# Swapping side chains on a helical minibinder for a bacterial LicD-family protein

The starting design was a 65-residue minibinder with two helices lying against a largely hydrophobic, helical patch of a bacterial LicD/FKTN/FKRP nucleotidyltransferase domain-containing protein. The complexes described here were modelled, and every binding outcome is a prediction drawn from them, not a measurement.

Target sequence: MGCNEYGLDEIHKLLIQALDYIDEICRNGNIKYSLHGGALLGAERNAHLIPWDDDLDVSMTRDEYVKFRSAIGNNLKKGYVLSEKYFWIPRLIYTKNEETVFVDIFIYDYITENRMGQIIKIATLHFLQGMMRPYIDYGHYSLLNRLLLFITHTFGKAFSDNQKRNFYKYISESFLKGKEKYIHRSNDTFYGINYIFDADFMSEYIDIELEGKRYMANKRYREFLIRNYGENYMTPPPVSERKPAHRGLVSETEE

Starting binder sequence: MITKSEKKEIAIALFELHAKLFVKKLEDRFSSSSSSSDDDESLILSLLIFFSDFMAAMYLYDSDD

Structure prediction before any mutation:
């Protein structure tokens, strides 16, 4: 794989170190996780990180994340911070030799069987995401979305970060969860939050090869790849779309 | 006298009740081929109650421990 043409060799090394740490914690604690997003796609395509990817994603069910959070407590290895304070997505941040990488943890929570209930829960989560953003670059959004973001951000100023974060957890874990027959990633954004699976989607796990090592993936991971990337997910995007998403900016906010 | 914890429990209960009612009204609105201004007014009222409950519940969801 010609991954060096994007200048990300050191970043990928650090990402794999962070993933190894997550894997170690999980295997030692009998905790299940899955490779997710681009890491899962790269593993399926050719067992390597995607050359232009500069972050790494994993996913867990809520119960597994609770175990993971309990297992690490306040005892992370030197250089690691688990950030739950500023965004709805838990982020394991790893800093070594003045380089910083992060691994995002997407979480599956239950969602009601009722279609209107699904729409309301997801809309509520999106409203909260708008309230929780520390900064909004309105130039990235359509006129309607600018209005919605302005309204939600303004309402968000009436509440503390703790109120917003704790209420987001409540909505994710308890609100409109139905009979626990369906799950979605309650902390995803954009289209991913809308992808609803049966609860057994995350019940079984296999090992999958990535960068010469074996990591966990949920057994039905190809269903995610099809939904998220389309049936032609084995075909890489056009060269013009191959670029790092997060390098060149200090903030985690996209402009 | 009602404690802050009891206010939170009541606010959550009201929020969940009114959310279910709002979901039901949405189902009825979109499954019916006929509607009236009374149906639209009832839906808007239910939305406002749901939103008001959302704000009240979140206000009480601060960490007090």
């Amino acid at each position: 794989m010609g991954c060096n043409e994007y200048g990300l060799d050191e970043i990928h090394k650090l990402l794999i170190q962070a993933l190894d740490y997550i894997d170690e914690i999980c295997r030692n604690g009998n905790i299940k996780y899955s490779l997710h997003g681009g890491a899962l796609l790269g593993a399926e395509r050719n067992a390597h990180l995607i050359p232009w990817d500069d972050d790494l994603d994993v996913s867990m069910t809520r119960d597994e994340y609770v175990k993971f959070r309990s297992a690490i407590g306040n005892n992370l290895k030197k250089g690691y911070v688990l950030s739950e304070k500023y965004f709805w997505i838990p982020r394991l941040i790893y800093t070594k030799n003045e380089e910083t990488v992060f691994v995002d943890i997407f979480i599956y929570d239950y969602i009601t069987e009722n279609r209107m209930g699904q729409i309301i829960k997801i809309a509520t989560l999106h409203f909260l995401q708008g309230m929780m953003r520390p900064y909004i670059d309105y130039g990235h959004y359509s006129l309607l979305n600018r209005l919605l973001l302005f309204i939600t951000h303004t309402f968000g100023k009436a509440f503390s970060d703790n109120q917003k974060r704790n209420f987001y957890k409540y909505i994710s874990e308890s609100f409109l969860k139905g009979k626990e027959k369906y799950i979605h990633r309650s902390n995803d954004t954009f289209y991913g939050i809308n992808y609803i699976f049966d609860a057994d989607f995350m019940s079984e796990y296999i090992d999958i090869e990535l960068e010469g090592k074996r990591y966990m993936a949920n057994k039905r991971y190809r269903e995610f790849l099809i939904r998220n990337y389309g049936e032609n997910y084995m075909t890489p995007p056009p060269v013009s779309e191959r670029k790092p998403a997060h390098r060149g900016l200090v903030s985690e906010t996209e402009e | 006298m009602i404690t802050k914890s009891e206010k939170k429990e009541i606010a959550i209960a009201l929020f969940e009740l009114h959310a279910k009612l709002f979901v039901k009204k949405l189902e009825d609105r979109f499954s019916s081929s006929s509607s009236s201004s009374d149906d639209d007014e009832s839906l808007i009222l239910s939305l406002l109650i749901f939103f008001s409950d959302f704000m009240a519940a979140m206000y009480l969801y601060d960490s007090d421990d």

Residues numbered above 100 belong to the target, and all others to the binder. Helix 1 ran from target Y170 and F175 across to I120 and M116, with hydrogen bonds from E16 to Y170 and from E27 to N114. Helix 2 covered F127, M131, F155, F159 and F167, and the loop after it rested by Q163 and N166. Each step was compared with the parent sequence, meaning the best design up to that point.

## Step 1: L26I/M55F/D62E

The first swaps were L26→I/M55→F/D62→E. In helix 1, L26 had touched M116 and I120. In helix 2, M55 had touched F155 and F159, while loop residue D62 lay against Q163.

The swaps appeared to compromise predicted binding. I26 kept both partners, F55 added F127 and M131, and E62 traded Q163 for a backbone hydrogen bond to N166. However, F30 lost M116 and F51 lost F155, so the new ring may have gained its contacts at a neighbour's expense.

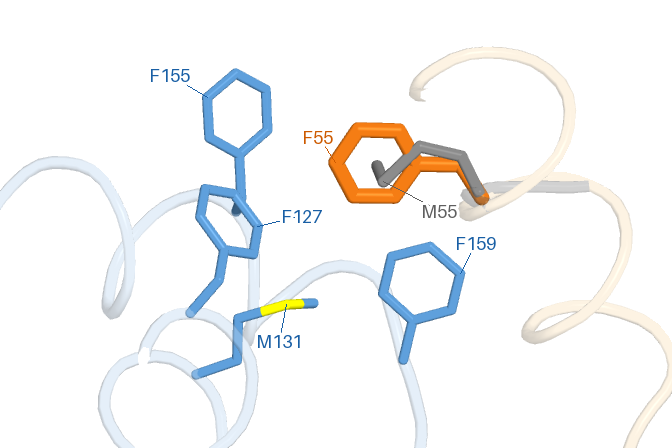
M55→F beside target F127, M131, F155 and F159, with the old side chain gray, the new one orange and target residues blue. Each close-up shows one of several predicted models, with close polar atoms joined by dashes; the description keeps to bonds found in a majority of the models.

## Step 2: A57M/Y61F/S63D

This step made A57→M/Y61→F/S63→D. A57 in helix 2 had touched F167. In the loop, Y61 had lain against N166, F167 and Y170, and S63 had only grazed N166.

With these introduced, predicted affinity fell sharply. M57 reached Y170 as well, F61 kept its partners, and the D63 backbone bonded to N166. M58 gained Q163 but left L128 and M131, and E16 stopped packing against Y170. The extra bulk at 57 may have pulled M58 from its hydrophobic site.

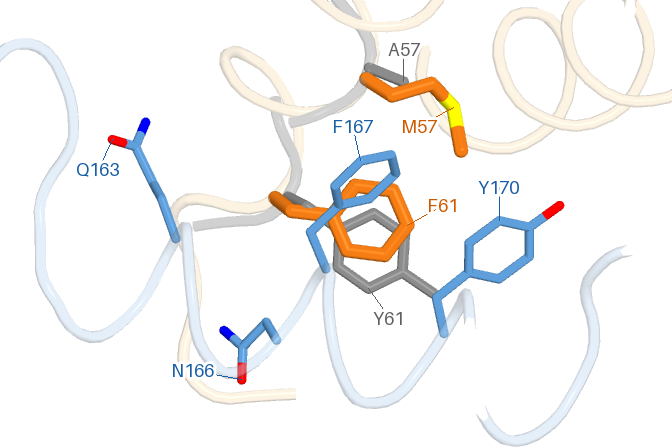
Y61→F and A57→M with target Q163, N166, F167 and Y170.

## Step 3: E27Q/F51P/D62Q

Next came E27→Q/F51→P/D62→Q. E27 had bonded to N114 and touched M116, F51 in helix 2 had met F127 and F155, and D62 had touched Q163.

This variant was predicted to bind far more loosely, and could not be placed reliably on the target. Proline is a natural suspect, since it breaks helical hydrogen bonding and here also removed an aromatic contact.

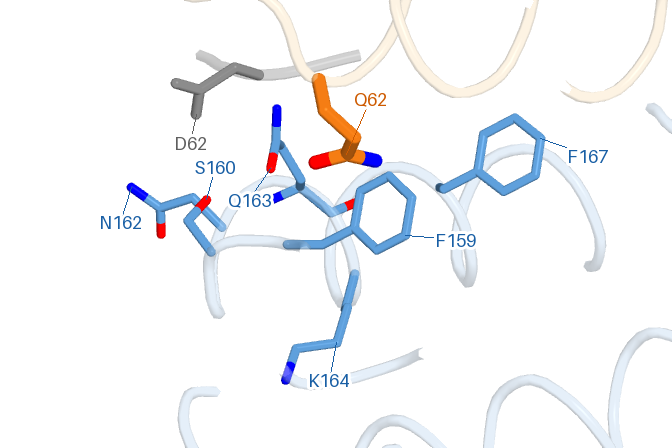
D62→Q, overlaid on the parent's pose, near target F159, Q163 and K164.

## Step 4: D53S/F54M/A56G

D53→S/F54→M/A56→G all fell in helix 2. F54 had spanned T124, F127, L128, M131 and F167, whereas D53 and A56 had no lasting target contact.

The modelled binder engaged the target about as tightly as the parent sequence, which was kept. M54 held only F127 and F167, M55 lost F155, and S53 and G56 made no steady contact. A flexible hydrophobic chain apparently served as well as the ring at 54.

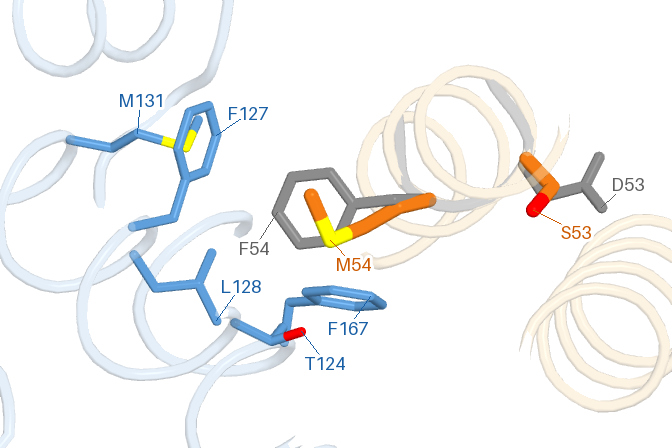
F54→M and D53→S with target T124, F127, L128, M131 and F167.

## Step 5: L26M/F54M/Y61F

The swaps were L26→M/F54→M/Y61→F. L26 had touched M116 and I120, F54 the patch around F127 and F167, and Y61 the trio N166, F167 and Y170.

Versus the parent sequence, the variant was predicted to bind better, and it became the new parent. M26 touched only M116, M54 held F127 and F167, and A57 eased away from F167. F61 kept its packing and gained a backbone hydrogen bond to N166. Flexible methionines may have let the loop settle, though no swap could be credited alone.

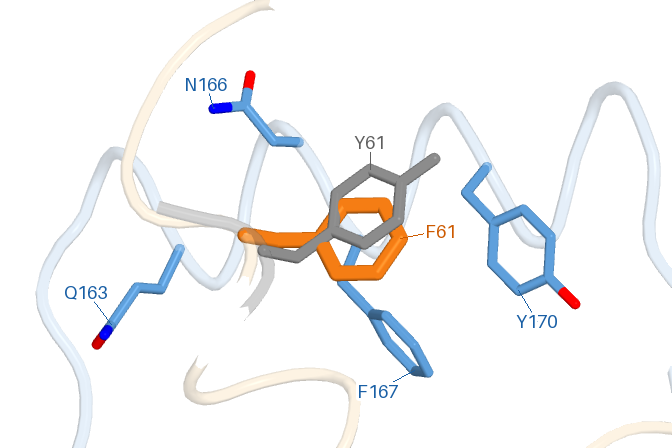
Y61→F among target Q163, N166, F167 and Y170.

## Step 6: V23Q/E27L/F61Y

This step tried V23→Q/E27→L/F61→Y. V23 in helix 1 had touched M116, G117, I120 and L176. E27 had bonded to N114, and F61 had lain against N166, F167 and Y170.

The prediction classed the variant as strongly affinity-reducing, with no dependable binding arrangement. Tyrosine at 61 had been compatible with the starting pose, which pointed toward helix 1. There, leucine could not have supplied the side-chain hydrogen bond to N114.

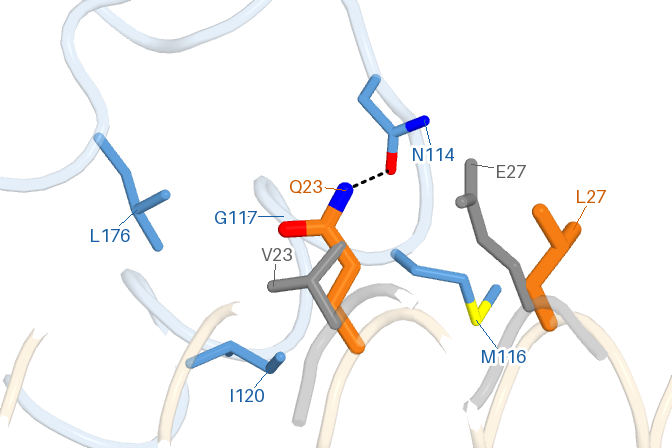
V23→Q and E27→L near target N114, M116, G117 and I120.

## Step 7: F15W/A57K/M58I

Here the swaps were F15→W/A57→K/M58→I. F15 in helix 1 had nestled among F167, Y170, I171 and F175. A57 had just brushed F167, and M58 had reached L128, M131, F159, K164 and F167.

The set appeared to compromise predicted binding severely, and the model found no convincing placement. A larger ring, a charge beside F167 and a shorter, branched chain at 58 could each have disturbed the hydrophobic core of the interface.

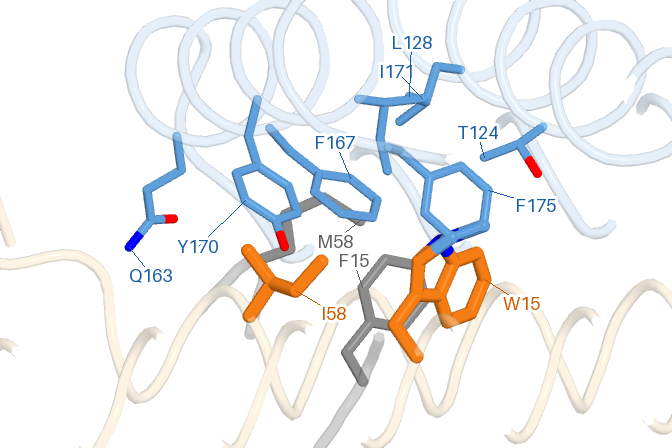
F15→W and M58→I with target L128, F167, Y170, I171 and F175.

## Step 8: F51A/Y59W/F61H

F51→A/Y59→W/F61→H came next. F51 had touched F127 and F155. Y59, at the end of helix 2, had bonded to Q163 through its backbone, and F61 had rested on N166, F167 and Y170.

With these introduced, computed affinity fell. W59 added F159, H61 kept the old contacts, and A57 regained F167, but A51 lost touch with the target. Uncovering two target phenylalanines probably cost binding, and the more polar histidine may have contributed.

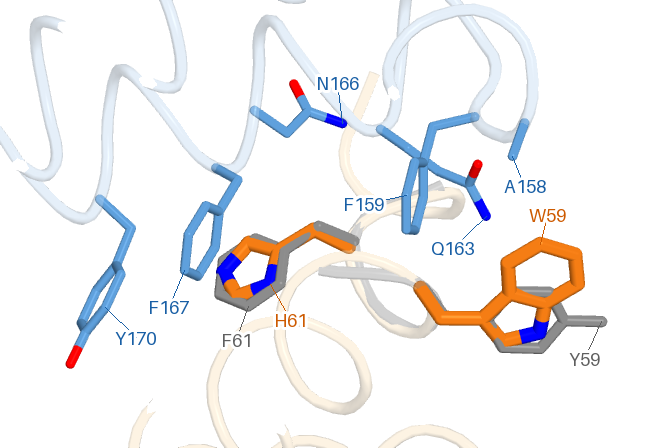
F61→H and Y59→W with target F159, Q163, N166, F167 and Y170.

## Step 9: F22Y/V23I/M55L

The swaps were F22→Y/V23→I/M55→L. F22 in helix 1 had touched I120, V23 the patch around M116 and G117, and M55 had leaned on F159.

The variant was predicted to bind much as before, so the parent sequence stayed. All three positions kept their partners, although F50 lost F175. These conservative swaps seemed to cover the same hydrophobic surface equally well.

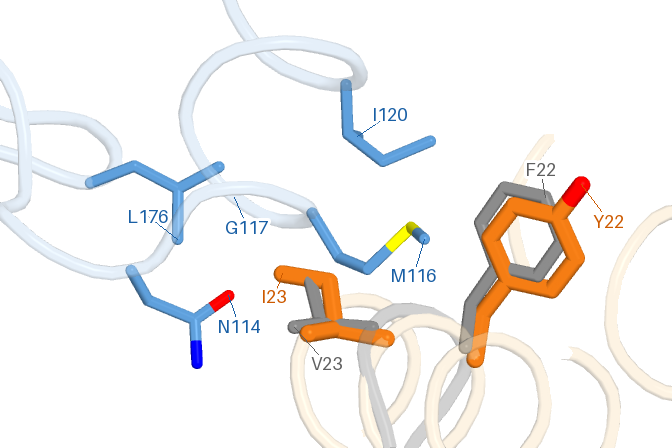
V23→I and F22→Y beside target M116, G117, I120 and L176.

## Step 10: V23K/S42R/Y59R

V23→K/S42→R/Y59→R added three positive charges. V23 had touched M116, G117, I120 and L176, S42 in helix 2 had no steady partner, and the Y59 backbone had bonded to Q163.

The modelled binder engaged the target about as tightly as the parent sequence and was not retained. K23 kept all but L176, perhaps packing with its carbon chain, and R42 stayed free. R59 added F159 and a hydrogen bond to the A158 backbone, while D62 lost Q163. The new bond brought no evident net gain.

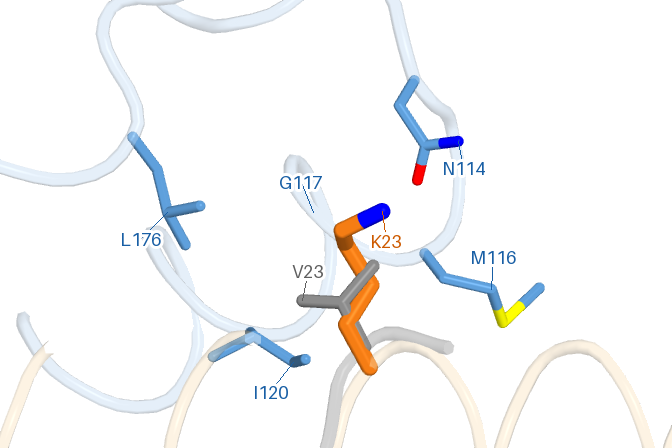
V23→K near target N114, M116, G117, I120 and L176.

## Step 11: I12V/F50Y/D64N

This step made I12→V/F50→Y/D64→N. I12 in helix 1 had touched Y170, F50 in helix 2 had bridged I120 and F175, and D64 in the tail had skimmed N166.

Predicted binding was about level with the parent sequence, which stood. V12 still reached Y170, and N64 had no stable contact. Y50 kept its packing and bonded to T124, a gain that may only have repaid the cost of taking its hydroxyl out of water.

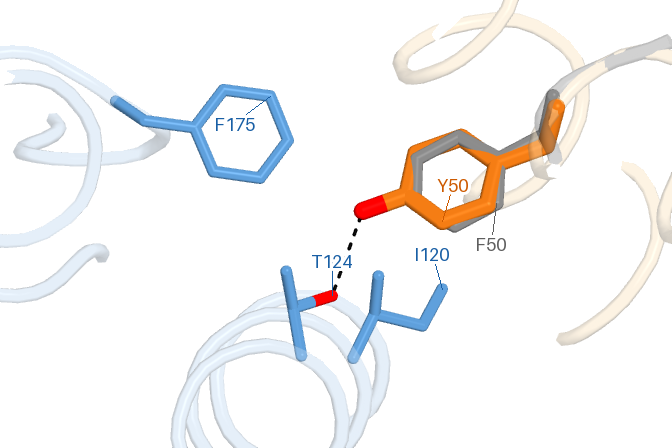
F50→Y with target I120, T124 and F175.

## Step 12: E27T/M54Q/D62V

The swaps were E27→T/M54→Q/D62→V. E27 had held N114 and M116, M54 had touched F127 and F167, and D62 had rested on Q163.

The variant was classed as strongly affinity-reducing in the prediction, and its position on the target was uncertain. Threonine may have been too short to reach N114, and glutamine would have set a polar amide against two aromatic rings.

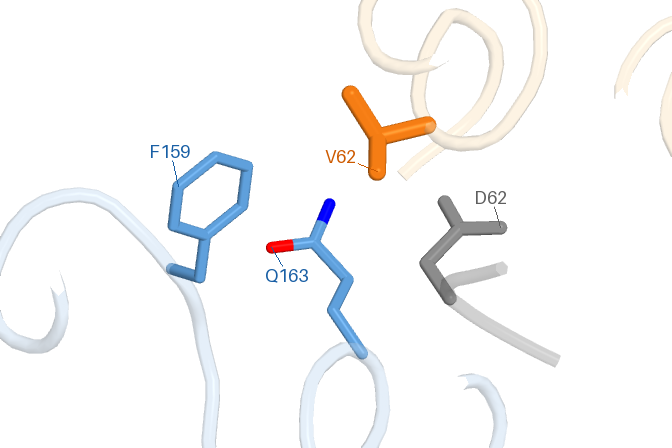
D62→V, overlaid on the parent's pose, beside target F159 and Q163.

## Step 13: E16A/M55K/F61W

Next were E16→A/M55→K/F61→W. E16 had bonded to and packed against Y170, M55 had touched F159, and F61 had contacted N166, F167 and Y170.

The swaps appeared to weaken predicted binding greatly, leaving no trustworthy pose. The lost hydrogen bond, a charge against F159 and a bulkier ring at 61 were all plausible causes.

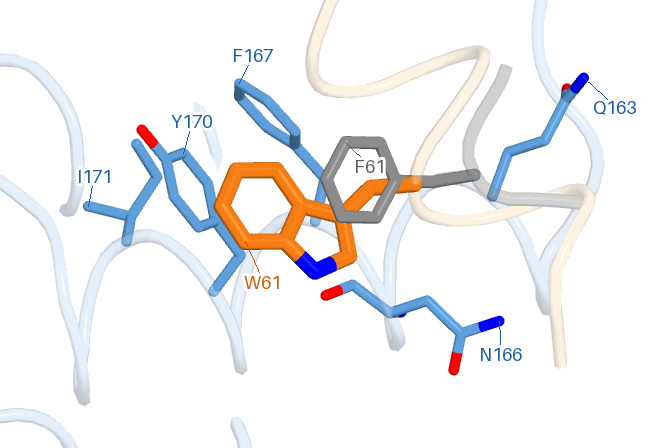
F61→W, overlaid on the parent's pose, near target N166, F167 and Y170.

## Step 14: I12V/F22L/Y59K

This step combined I12→V/F22→L/Y59→K. I12 had touched Y170, F22 had touched I120, and the Y59 backbone had bonded to Q163.

With these introduced, predicted affinity rose, and the variant became the parent sequence. V12 and L22 kept their partners. K59 kept the Q163 bond, lay against F159 and bonded to the A158 backbone. M26 regained I120, while F51 lost F155. Arginine had made the same contacts at 59 without a net gain, so those alone did not explain the result. The smaller L22 may have given M26 room.

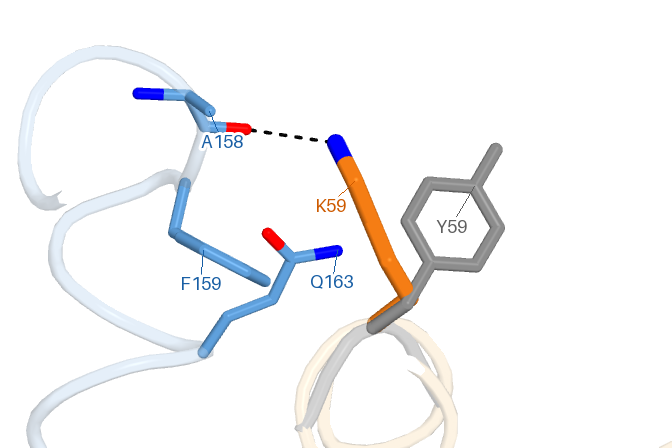
Y59→K with target A158, F159 and Q163.

## Step 15: K4Y/V23E/S33G

The swaps were K4→Y/V23→E/S33→G. V23 had by then touched only M116 and G117. Neither K4 in helix 1 nor S33 in the connecting loop had a steady partner.

The variant was expected to bind about as before, and the parent sequence was kept. Y4 and G33 stayed clear of the target. E23 added N114, E16 gained F175 and M26 gained I119. Position 23 seemed exposed enough to accept either charge.

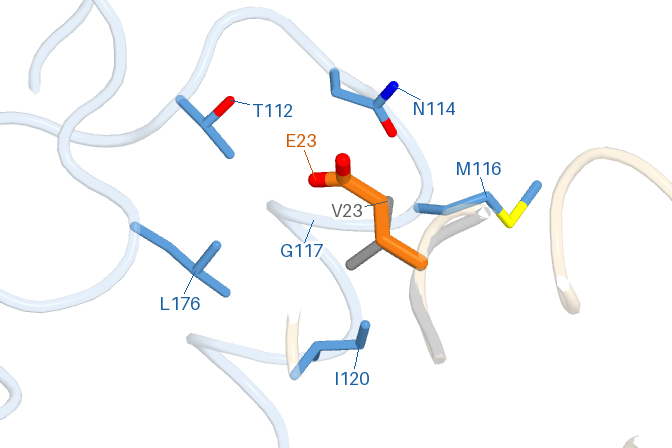
V23→E near target N114, M116 and G117.

## Step 16: V23E/S52A/L60Y

In V23→E/S52→A/L60→Y, only V23 had been in steady contact, with M116 and G117. S52 and L60 both sat in helix 2.

The modelled binder engaged the target about as tightly as the parent sequence and did not replace it. E23 again added N114, while A52 and Y60 found no partners. K59 lost A158 and F159, further suggesting that those contacts were dispensable.

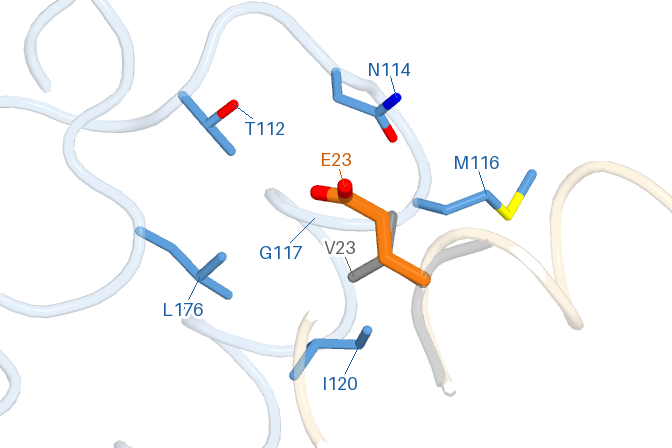
V23→E beside target T112, N114, M116 and G117.

## The resulting design

The best design came from step 14 and carried I12→V/F22→L/L26→M/F54→M/Y59→K/Y61→F. It was predicted to bind far better than the start, with a confidently modelled interface.

Final binder sequence: MITKSEKKEIAVALFELHAKLLVKKMEDRFSSSSSSSDDDESLILSLLIFFSDMMAAMKLFDSDD

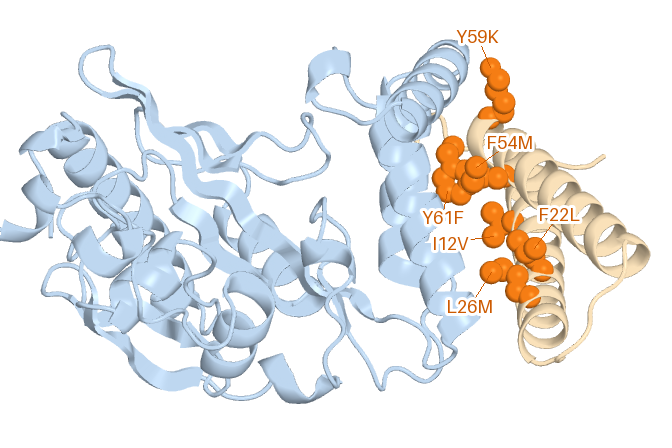
The whole final complex, with the target pale blue, the binder pale orange and side chains that differ from the start as orange spheres.

## What this target wants from a binder

Swaps always came in threes, so preferences at single positions are inferences. The predictions favored a hydrophobic face with polar anchors at its edges. On helix 1, that meant F15 among target F167, Y170, I171 and F175, with L22, M26 and F30 covering I120 and M116. Glutamates at 16 and 27 bonded to Y170 and N114, and every variant replacing either lost its pose.

On helix 2, the predictions favored aromatic rings at 50 and 51, hydrophobic chains at 54 and 55, a small residue at 57, and methionine at 58 reaching L128 and M131. In the loop, they favored phenylalanine at 61 against F167 and Y170, and aspartate at 62 beside Q163. Positions 23 and 59 accepted charged side chains.

The changes to avoid, judging by the variants predicted to bind worse, were proline or alanine at 51, bulk at 57, polar groups at 54 or 55, phenylalanine at 55, tryptophan at 15 or 61, and replacement of M58 or D62. Added contacts alone did not signal stronger predicted binding, particularly when neighbouring residues lost theirs.